# Antibody Fv designs against an archaeal tRNA-intron lyase

The target is tRNA-intron lyase from unclassified Candidatus Bathyarchaeota.

Target sequence (residues cited without a prefix): MSSFMTGEGILEEGRVIVRDREYASFLKERGYGVLEGEELELLPEEALYLSEDKRLKIKDKDTGEEAGFQSLAERFIRERPELWIRYLIYRDLRKKGYVVKDGYGLGLDFLVYERGSFGKEPAKFLVLGLSEGETLKLEGLLETLRMAMGSKKELILAVVESRGDVVYYAVSYVGF

Starting Fv (heavy chain H:, light chain L:, each numbered sequentially): VH: QITLKESGPTLVKPTQTLTLTCTVSGFSITGTPIHWIRQPPGKALEWLGVIFEEDLKNYNAAFMSRLTITKDNSKNQVVLTMNNMDPVDTATYYCARLDFVRSRFDYWGQGTLVTVSS VL: DIQMTQSPSSLSASVGDRVTITCKASQDISRYLAWYQQKPGKAPKLLIYDASKRATGVPDRFSGSGYGTDFTFTISSLQPEDIATYFCQQTKKFPLTFGQGTKLEIK

Here is the predicted structure of the unmutated complex.
């Protein structure tokens, strides 16, 4: 029942803001956005996901016109081409019932909560995203694994394949 | 209105432990990373570390052995602890919310000058 | 760690002049570079992010360019209120690192 609430957002200075208190509260309870004072700010990935799923209608503050999913995606990707890979991973995890939060550039793309655990337990997974064919430095990967182990979280590589499917790999230390 | 404010001692003796508190208003620090950065007089800014959650932190390796950052969500505060202070640690210390992914805005505290001398 | 080398260390210019400051990264940081203005006794203020995008409310006279390792910050027509120290910062990789700064003065 609660999964079908819809609402509006404003595209303002490159940011998507939800000001309606009821809708903002609904989204925040489900792990979307961050409160900036009284306003809920959505990540680009969050805004795209909710817009594509037709739960969020976004109006451009400057033009007064609706910013649809395609228009919004083209804007965000033009500014940060890597955002599309991040969105594909974000969407896939959300569709599978996981709550997904931004990793804030700590060498992480996302912090992910086990299904049903948001609001009750800390995030369980650290997620690094990459496209098929992209390379990683081993030193960086091992540093991130150490961080995951130290925080009792699992490190996941999310690989976007050429067809757009996402494949997930757990990375762990094996002491032979 | 978003504000961050650093508070704590302004004078510390060599070998003592520095404790600074960042008090945040205008947004919740729950789920929001807070950074500590310092600036020695006349020198470049130095990034000290960031706290995402109490169990998820990243420290600059140069300071990692004597640096601890903790978070008190109920008070909306972040605390920096730096052991074994030395005169070279004299600097203005800032807490900040840096958002180089989602926002065209950074939010910095006003900074607090900490002098380390006998 | 990614070292940020900024030049010049100080600069004196007249009102109306075009001012250019450069920043070089020790390794490729793509476009993940920011420019800050810092006035005496104040925290840094973000001017430019992603190498070339102006932060909200920043006047048009401030601009940035560059990609990879070489970056340029420009004030197209210097104003009296632009007296400050200017820093670059890379945002690609931890630890976050900053240039030494360029102190800008009016002749």
């Amino acid at each position: 029942m609660s999964s079908f609430m819809t609402g509006e957002g404003i595209l303002e200075e490159g940011r998507v803001i939800v000001r309606d208190r009821e809708y903002a509260s609904f989204l925040k309870e489900r792990g979307y956005g961050v409160l900036e004072g009284e306003e809920l700010e959505l990540l680009p990935e969050e805004a795209l996901y909710l817009s594509e799923d037709k739960r969020l209608k976004i109006k451009d503050k400057d033009t007064g016109e609706e910013a649809g999913f395609q228009s919004l995606a083209e804007r965000f990707i033009r500014e940060r081409p890597e955002l599309w890979i991040r969105y594909l991973i974000y969407r896939d995890l959300r569709k599978k019932g996981y709550v997904v939060k931004d990793g804030y550039g700590l060498g992480l793309d996302f912090l992910v909560y086990e299904r049903g655990s948001f609001g009750k337990e800390p995030a369980k997974f650290l997620v690094l995203g990459l496209s098929e064919g992209e390379t990683l430095k081993l030193e960086g990967l091992l540093e991130t694994l150490r961080m995951a182990m130290g925080s009792k979280k699992e490190l996941i590589l999310a690989v976007v394949e050429s067809r757009g499917d996402v494949v997930y790999y757990a990375v762990s230390y094996v002491g032979f | 209105q978003i504000t961050l404010k650093e508070s704590g001692p302004t004078l510390v003796k060599p070998t003592q432990t520095l404790t600074l508190t960042c008090t945040v208003s205008g947004f919740s620090i729950t789920g929001t990373p807070i950074h500590w950065i310092r600036q020695p007089p006349g020198k470049a800014l130095e990034w000290l570390g960031v706290i995402f959650e109490e169990d998820l932190k990243n420290y600059n390796a140069a300071f990692m052995s004597r640096l601890t950052i903790t978070k008190d969500n109920s008070k909306n505060q972040v605390v920096l602890t730096m052991n074994n202070m030395d005169p070279v640690d004299t600097a203005t210390y800032y807490c900040a919310r840096l958002d180089f992914v989602r926002s065209r805005f950074d939010y910095w505290g006003q900074g607090t000058l900490v002098t380390v001398s006998s | 760690d990614i070292q940020m080398t900024q030049s010049p260390s100080s600069l004196s210019a007249s009102v109306g002049d075009r001012v250019t400051i450069t920043c070089k990264a020790s390794q490729d940081i793509s476009r993940y570079l920011a420019w800050y203005q810092q006035k005496p006794g104040k925290a840094p203020k973000l001017l430019i992010y992603d190498a070339s995008k102006r932060a909200t409310g920043v006047p048009d006279r401030f601009s940035g360019s560059g990609y990879g390792t070489d970056f340029t910050f420009t004030i197209s027509s210097l104003q009296p209120e632009d007296i400050a120290t200017y820093f670059c910062q890379q945002t690609k990789k931890f630890p976050l690192t900053f240039g030494q700064g360029t102190k800008l003065e009016i002749k």

All structures and outcomes here are computational predictions of the interface, not measurements.

## Design 1: H:Glu53Arg, H:Asp99Lys

Initially, H:Glu53 forms a salt bridge with Lys153, and H:Asp99 lies near the like-charged Glu41. With both replaced, predicted affinity rises, and the changes are kept. H:Arg53 packs against Leu111 and, despite their shared charge, Lys101, while H:Glu54 gains contact with Tyr113 and Pro122. H:Lys99 has no steady partner, but may help by removing the repulsion with Glu41.

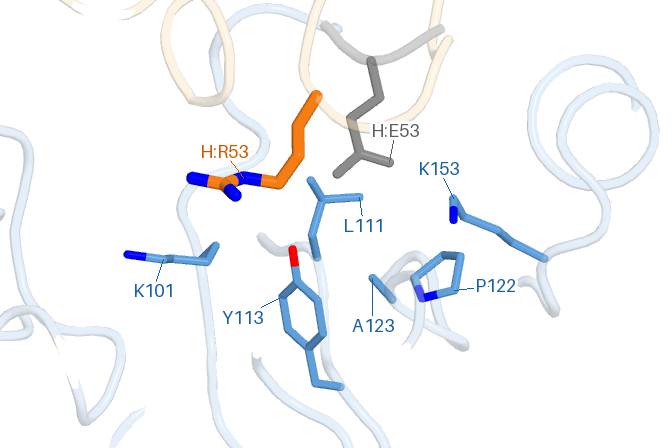
H:Glu53Arg near Lys101, Leu111 and Lys153, with the old side chain gray, the new one orange and target residues blue. Dashes in these pictures mark polar contacts in a single prediction; the text counts only contacts that most of the models share.

## Design 2: L:Arg31Glu, L:Tyr32Thr

L:Arg31 grazes Arg78, Glu79 and Pro81; L:Tyr32 rests on Arg80 and hydrogen-bonds to Glu82. Predicted affinity stays about level, and neither change is kept. Neither replacement holds a steady contact, suggesting that the original contacts contribute little here.

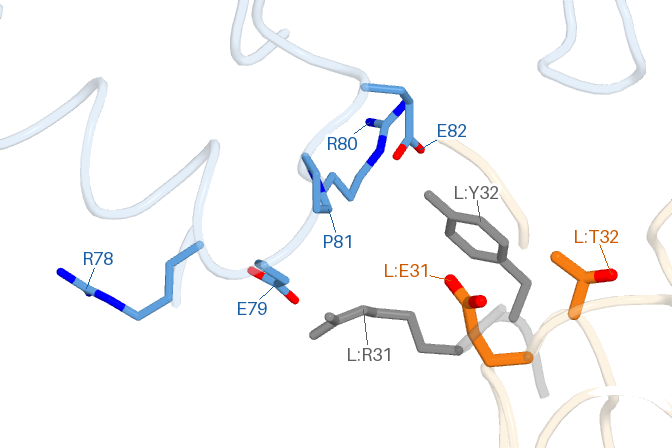
L:Arg31Glu and L:Tyr32Thr beside target residues Arg78 to Glu82.

## Design 3: H:Gly31Asp, H:Asn58Arg, H:Lys99His

H:Asn58 touches Met147, while H:Gly31 and H:Lys99 lack steady partners. By the model, this design is more likely to bind, and it becomes the best design so far. H:Asp31 pairs with Lys28 and contacts Val34. H:Arg58 retains Met147, forms a salt bridge with Glu143 and hydrogen-bonds to the Leu106 backbone. H:His99 makes only faint contact, so the new charge pairs are the likelier cause.

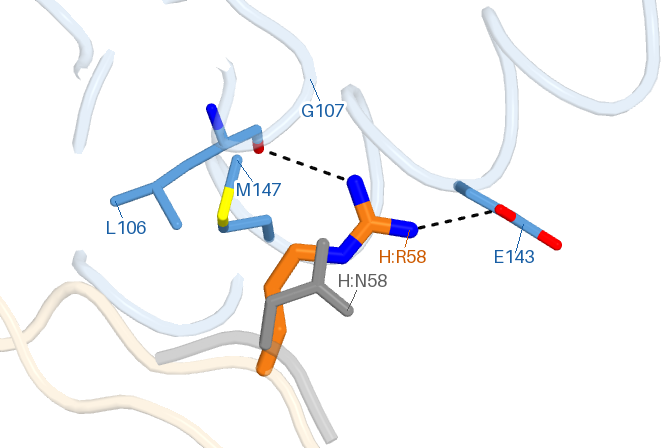
H:Asn58Arg with Leu106, Glu143 and Met147.

## Design 4: H:Leu56Phe, L:Phe94Leu

H:Leu56 sits among Leu111, Leu126, Met147 and Lys153, and L:Phe94 covers Gly105 and Leu106. Predicted affinity falls, so both changes are dropped. H:Phe56 trades Met147 for Leu106 and Ser151, and L:Leu94 only brushes Gly105. The ring may fit the hydrophobic patch less well, or the lost light-chain packing may be responsible.

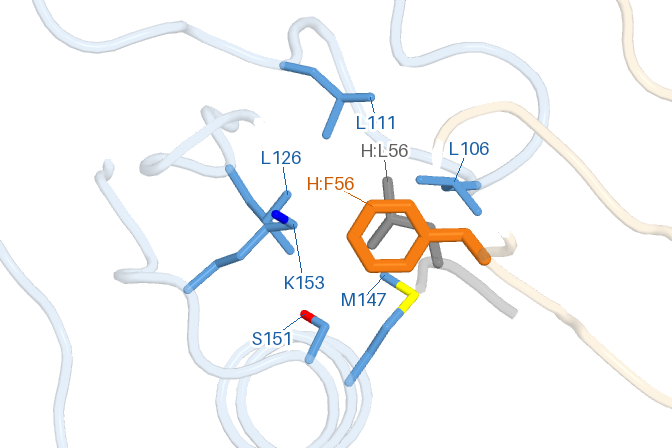
H:Leu56Phe among Leu106, Leu111, Leu126 and Met147.

## Design 5: H:Thr32Tyr, H:Arg102Phe, H:Ser103Pro

H:Thr32 lightly touches Val34 and Tyr104, while H:Arg102 and H:Ser103 skim Arg80. The model finds binding about as likely as before, and the changes are set aside. H:Tyr32 packs against Val34, H:Phe102 against Arg80 and H:Pro103 against Tyr104. These gains may be offset as H:Val101 loses its backbone hydrogen bond to Arg80 and H:Arg104 approaches the like-charged Arg15.

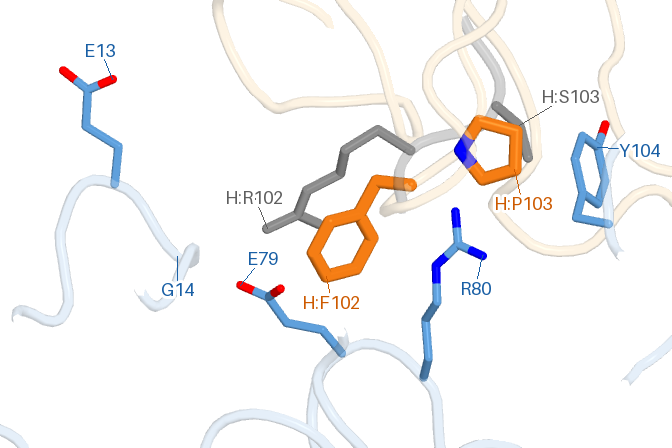
H:Arg102Phe and H:Ser103Pro near Glu79, Arg80 and Tyr104.

## Design 6: H:Pro33Ile, H:Arg53Gly, H:Arg58Lys

H:Pro33 contacts Tyr104; H:Arg53 reaches Lys101, Leu111 and Tyr113; H:Arg58 engages Leu106, Glu143 and Met147. The design is modelled as less likely to bind and is discarded. H:Ile33 keeps Tyr104, but H:Gly53 scarcely reaches Leu111, and H:Lys58 retains only the Glu143 salt bridge. Losing the arginines' packing and hydrogen bonds probably explains the decline.

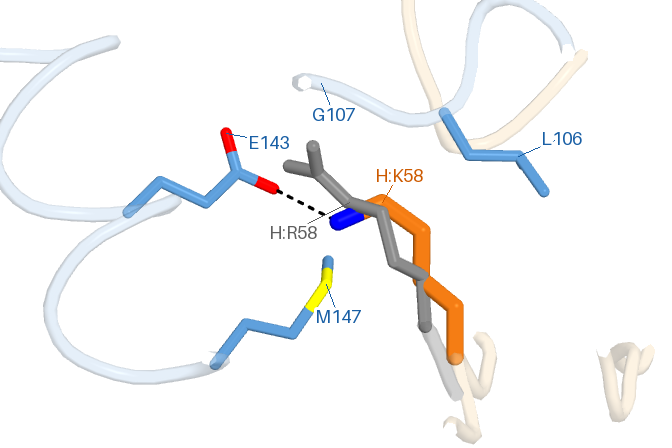
H:Arg58Lys with Leu106, Glu143 and Met147.

## Design 7: H:Thr32Tyr, H:Glu54Asp, H:Arg58Ser

H:Thr32 grazes Val34 and Tyr104, H:Glu54 contacts Tyr113, Pro122, Ala123 and Lys153, and H:Arg58 spans Leu106, Glu143 and Met147. Predicted affinity falls sharply, and nothing is kept. H:Tyr32 adds a hydrogen bond to Glu36, but H:Asp54 loses Tyr113 and H:Ser58 merely brushes Met147. The shorter side chains appear to lack the necessary reach.

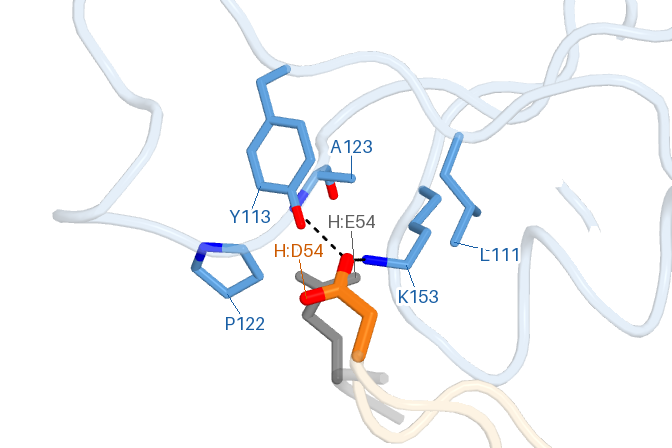
H:Glu54Asp with Tyr113, Pro122, Ala123 and Lys153.

## Design 8: H:Pro33Met, H:Leu56Met, H:Lys57Phe

H:Pro33 rests on Tyr104, H:Leu56 occupies the patch around Leu111, and H:Lys57 skims Met147. By the model, binding is far less likely, and the changes are dropped. The new residues touch the same partners, so the contacts do not explain this result.

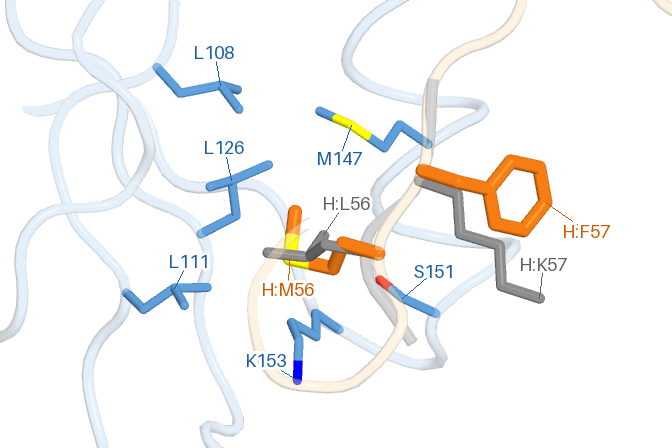
H:Leu56Met and H:Lys57Phe near Leu111, Leu126 and Met147.

## Design 9: H:Phe27Met, H:Asp55Thr, H:Arg97His

H:Phe27 grazes Leu35, H:Asp55 has no steady partner, and H:Arg97 forms a salt bridge with Glu36. A large fall in predicted affinity rules out these changes. The model cannot place this Fv reliably, so its contacts are unknown. Loss of the Glu36 pairing is a plausible cause, since histidine is shorter and mostly uncharged.

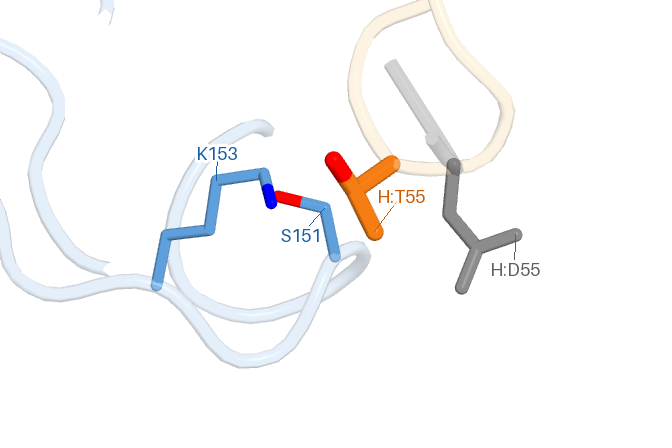
H:Asp55Thr near Ser151 and Lys153, with the variant overlaid on the earlier design's pose.

## Design 10: H:Leu98Phe, H:His99Lys, H:Phe100Tyr

H:Leu98 brushes Tyr104, H:His99 brushes Glu41 and Tyr104, and H:Phe100 lies against Glu41, Leu43 and Tyr104. Predicted affinity rises, making this the best design so far. H:Phe98 meets Gly105, H:Lys99 now forms a salt bridge with Glu41, and H:Tyr100 contacts Leu43, Asp102 and Tyr104. H:Lys99 had no steady partner in design 1, so its new neighbors may help position it.

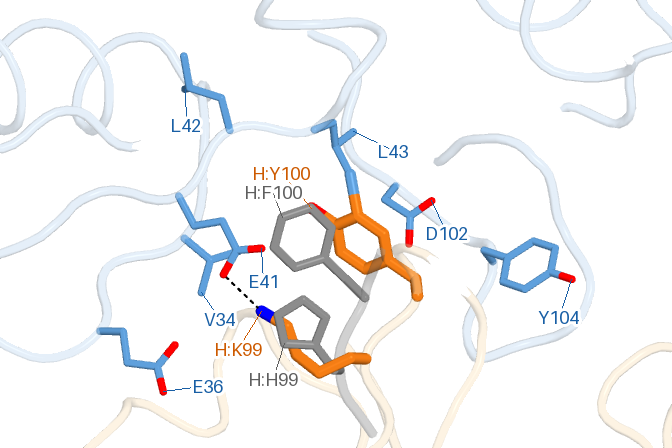
H:Phe100Tyr and H:His99Lys with Glu41, Leu43, Asp102 and Tyr104.

## Design 11: H:Arg58Tyr, H:Lys99Arg

H:Arg58 pairs with Glu143 and bonds to the Leu106 backbone, while H:Lys99 pairs with Glu41. The model rates binding less likely, and neither change is kept. H:Arg99 reaches both Glu36 and Glu41, but H:Tyr58 loses Leu106 and offers Glu143 only a neutral hydrogen bond. These losses, with those of light-chain contacts to Arg80, may outweigh the gain.

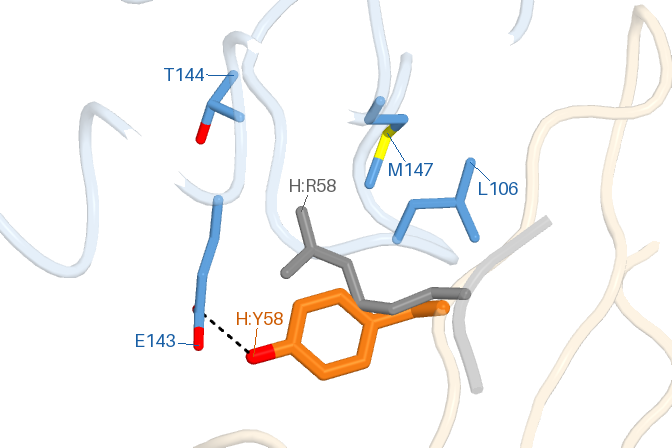
H:Arg58Tyr with Leu106, Glu143 and Met147.

## Design 12: H:Phe27Ile, H:Arg53Lys, H:Val101Leu

H:Phe27 and H:Val101 lightly touch Leu35 and Pro44, respectively, and H:Arg53 lies against Lys101 and Leu111. Predicted affinity declines, and the design is discarded. H:Ile27 meets Glu36, and H:Leu101 contacts Pro44 and Arg80. However, H:Lys53 stays near the charge of Lys101 without packing against it, and H:Arg102 loses a salt bridge with Glu79. Either could contribute.

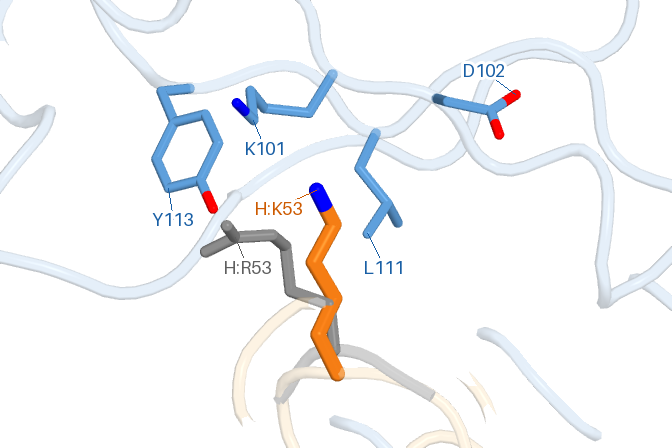
H:Arg53Lys near Lys101, Asp102 and Leu111.

## Design 13: H:Glu54Gln, H:Arg58Lys

H:Glu54 and H:Arg58 form salt bridges with Lys153 and Glu143, respectively. Binding becomes less likely in the model, so both original residues stay. H:Gln54 hydrogen-bonds to Tyr113, Ala123 and Lys153, and H:Lys58 to the Leu106 backbone. Both salt bridges disappear, suggesting that hydrogen bonds alone do not replace them.

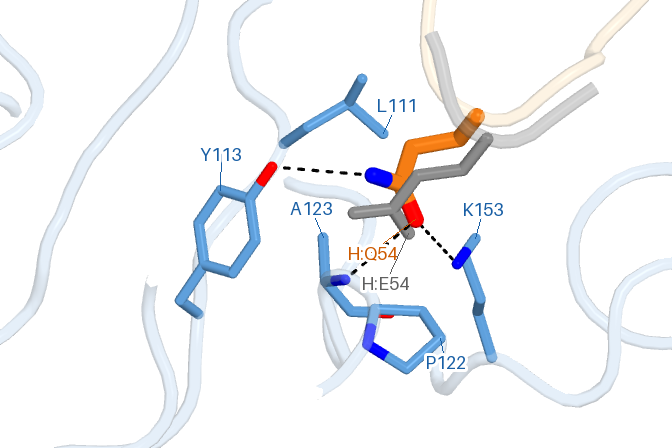
H:Glu54Gln with Tyr113, Ala123 and Lys153.

## Design 14: H:Asp31Gly, H:Glu54Asp, H:Leu56Ile

H:Asp31 touches Val34, H:Glu54 reaches Tyr113, Pro122, Ala123 and Lys153, and H:Leu56 sits among Leu106, Leu111, Met147 and Lys153. Predicted affinity falls, and the changes are dropped. H:Ile56 keeps those partners and adds Ser151, whereas H:Gly31 loses Val34 and H:Asp54 again loses Tyr113. The shortened residues are the likelier cause.

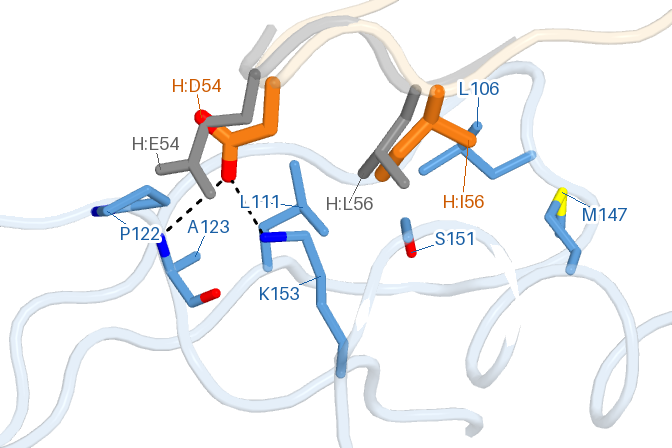
H:Leu56Ile and H:Glu54Asp near Leu111, Ala123, Met147 and Lys153.

## Design 15: H:Arg102Phe, H:Ser103Pro, L:Phe94Ile

H:Arg102 pairs with Glu79, H:Ser103 grazes Arg80, and L:Phe94 covers Gly105 to Gly107. The model finds this design more likely to bind, and all three changes carry forward. H:Phe102 packs against Gly14, Glu79 and Arg80, H:Pro103 against Arg80, and L:Ile94 against Leu106. Broader packing around Arg80 may help. The same heavy-chain pair brought no net gain in design 5, so its value may depend on the surrounding residues, or L:Ile94 may supply the benefit.

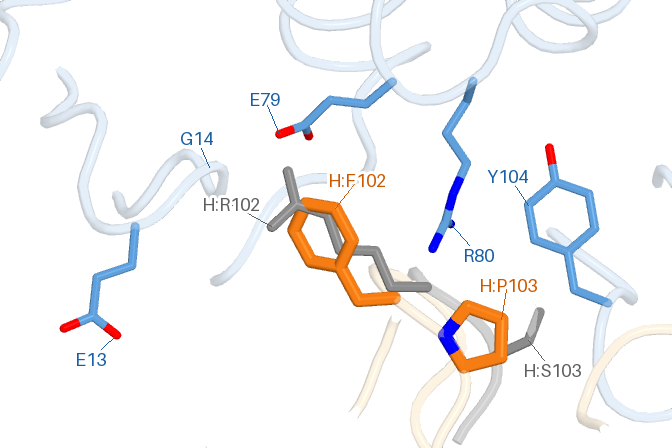
H:Arg102Phe and H:Ser103Pro with Gly14, Glu79 and Arg80.

## Design 16: H:Arg53Pro, H:Arg58Asn, L:Ile94Tyr

H:Arg53 now pairs with Asp102, H:Arg58 engages Leu106, Glu143, Thr144 and Met147, and L:Ile94 touches Leu106. Predicted affinity drops, and nothing is kept. The Fv shifts, leaving H:Pro53 on Tyr104, H:Asn58 on Met147 and L:Tyr94 on Leu106. Losing the arginines' salt bridges and hydrogen bonds is the likely reason.

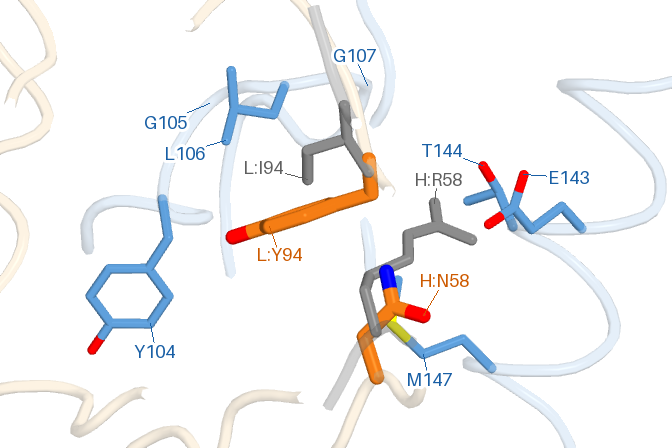
H:Arg58Asn and L:Ile94Tyr near Leu106, Glu143 and Met147.

## Final design and target preferences

Design 15 is the best overall, with predicted affinity far above that of the starting Fv. It carries H:Gly31Asp, H:Glu53Arg, H:Asn58Arg, H:Leu98Phe, H:Asp99Lys, H:Phe100Tyr, H:Arg102Phe, H:Ser103Pro and L:Phe94Ile.

Final sequence: VH: QITLKESGPTLVKPTQTLTLTCTVSGFSITDTPIHWIRQPPGKALEWLGVIFREDLKRYNAAFMSRLTITKDNSKNQVVLTMNNMDPVDTATYYCARFKYVFPRFDYWGQGTLVTVSS VL: DIQMTQSPSSLSASVGDRVTITCKASQDISRYLAWYQQKPGKAPKLLIYDASKRATGVPDRFSGSGYGTDFTFTISSLQPEDIATYFCQQTKKIPLTFGQGTKLEIK

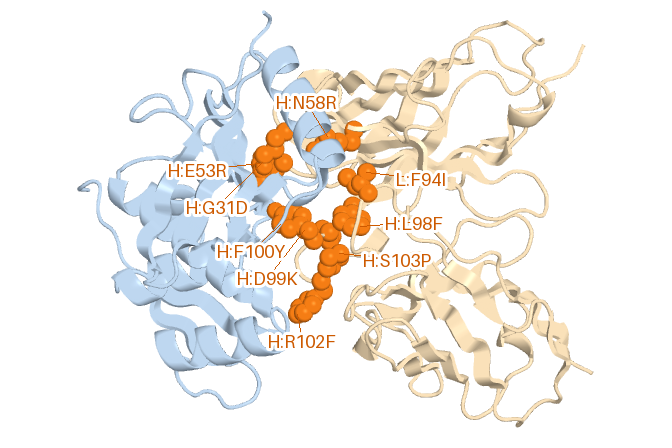
The final complex, with the target pale blue, the binder pale orange and side chains that differ from the start as orange spheres.

Every design combines changes, so individual roles are inferred. The predictions favor complementary charges with enough reach: H:Arg58 for Glu143 and the Leu106 backbone, H:Arg53 for Asp102, and H:Glu54 for Lys153 and Tyr113. H:Asp31 suits Lys28, while H:Arg97 and H:Lys99 suit the acidic Glu36 and Glu41 patch.

For packing, they favor H:Leu56 against Leu106, Leu111 and Met147, aromatic H:Phe52 and H:Tyr100 along Asp102 to Leu106, and hydrophobic L:Ile94 on Leu106. In the final sequence, H:Phe102 and H:Pro103 supply nonpolar surface against Arg80.

The predictions argue most consistently against replacing H:Arg58, even with lysine. They also disfavor designs that replace H:Arg53 or H:Leu56, shorten or neutralize H:Glu54, or remove the charge of H:Arg97.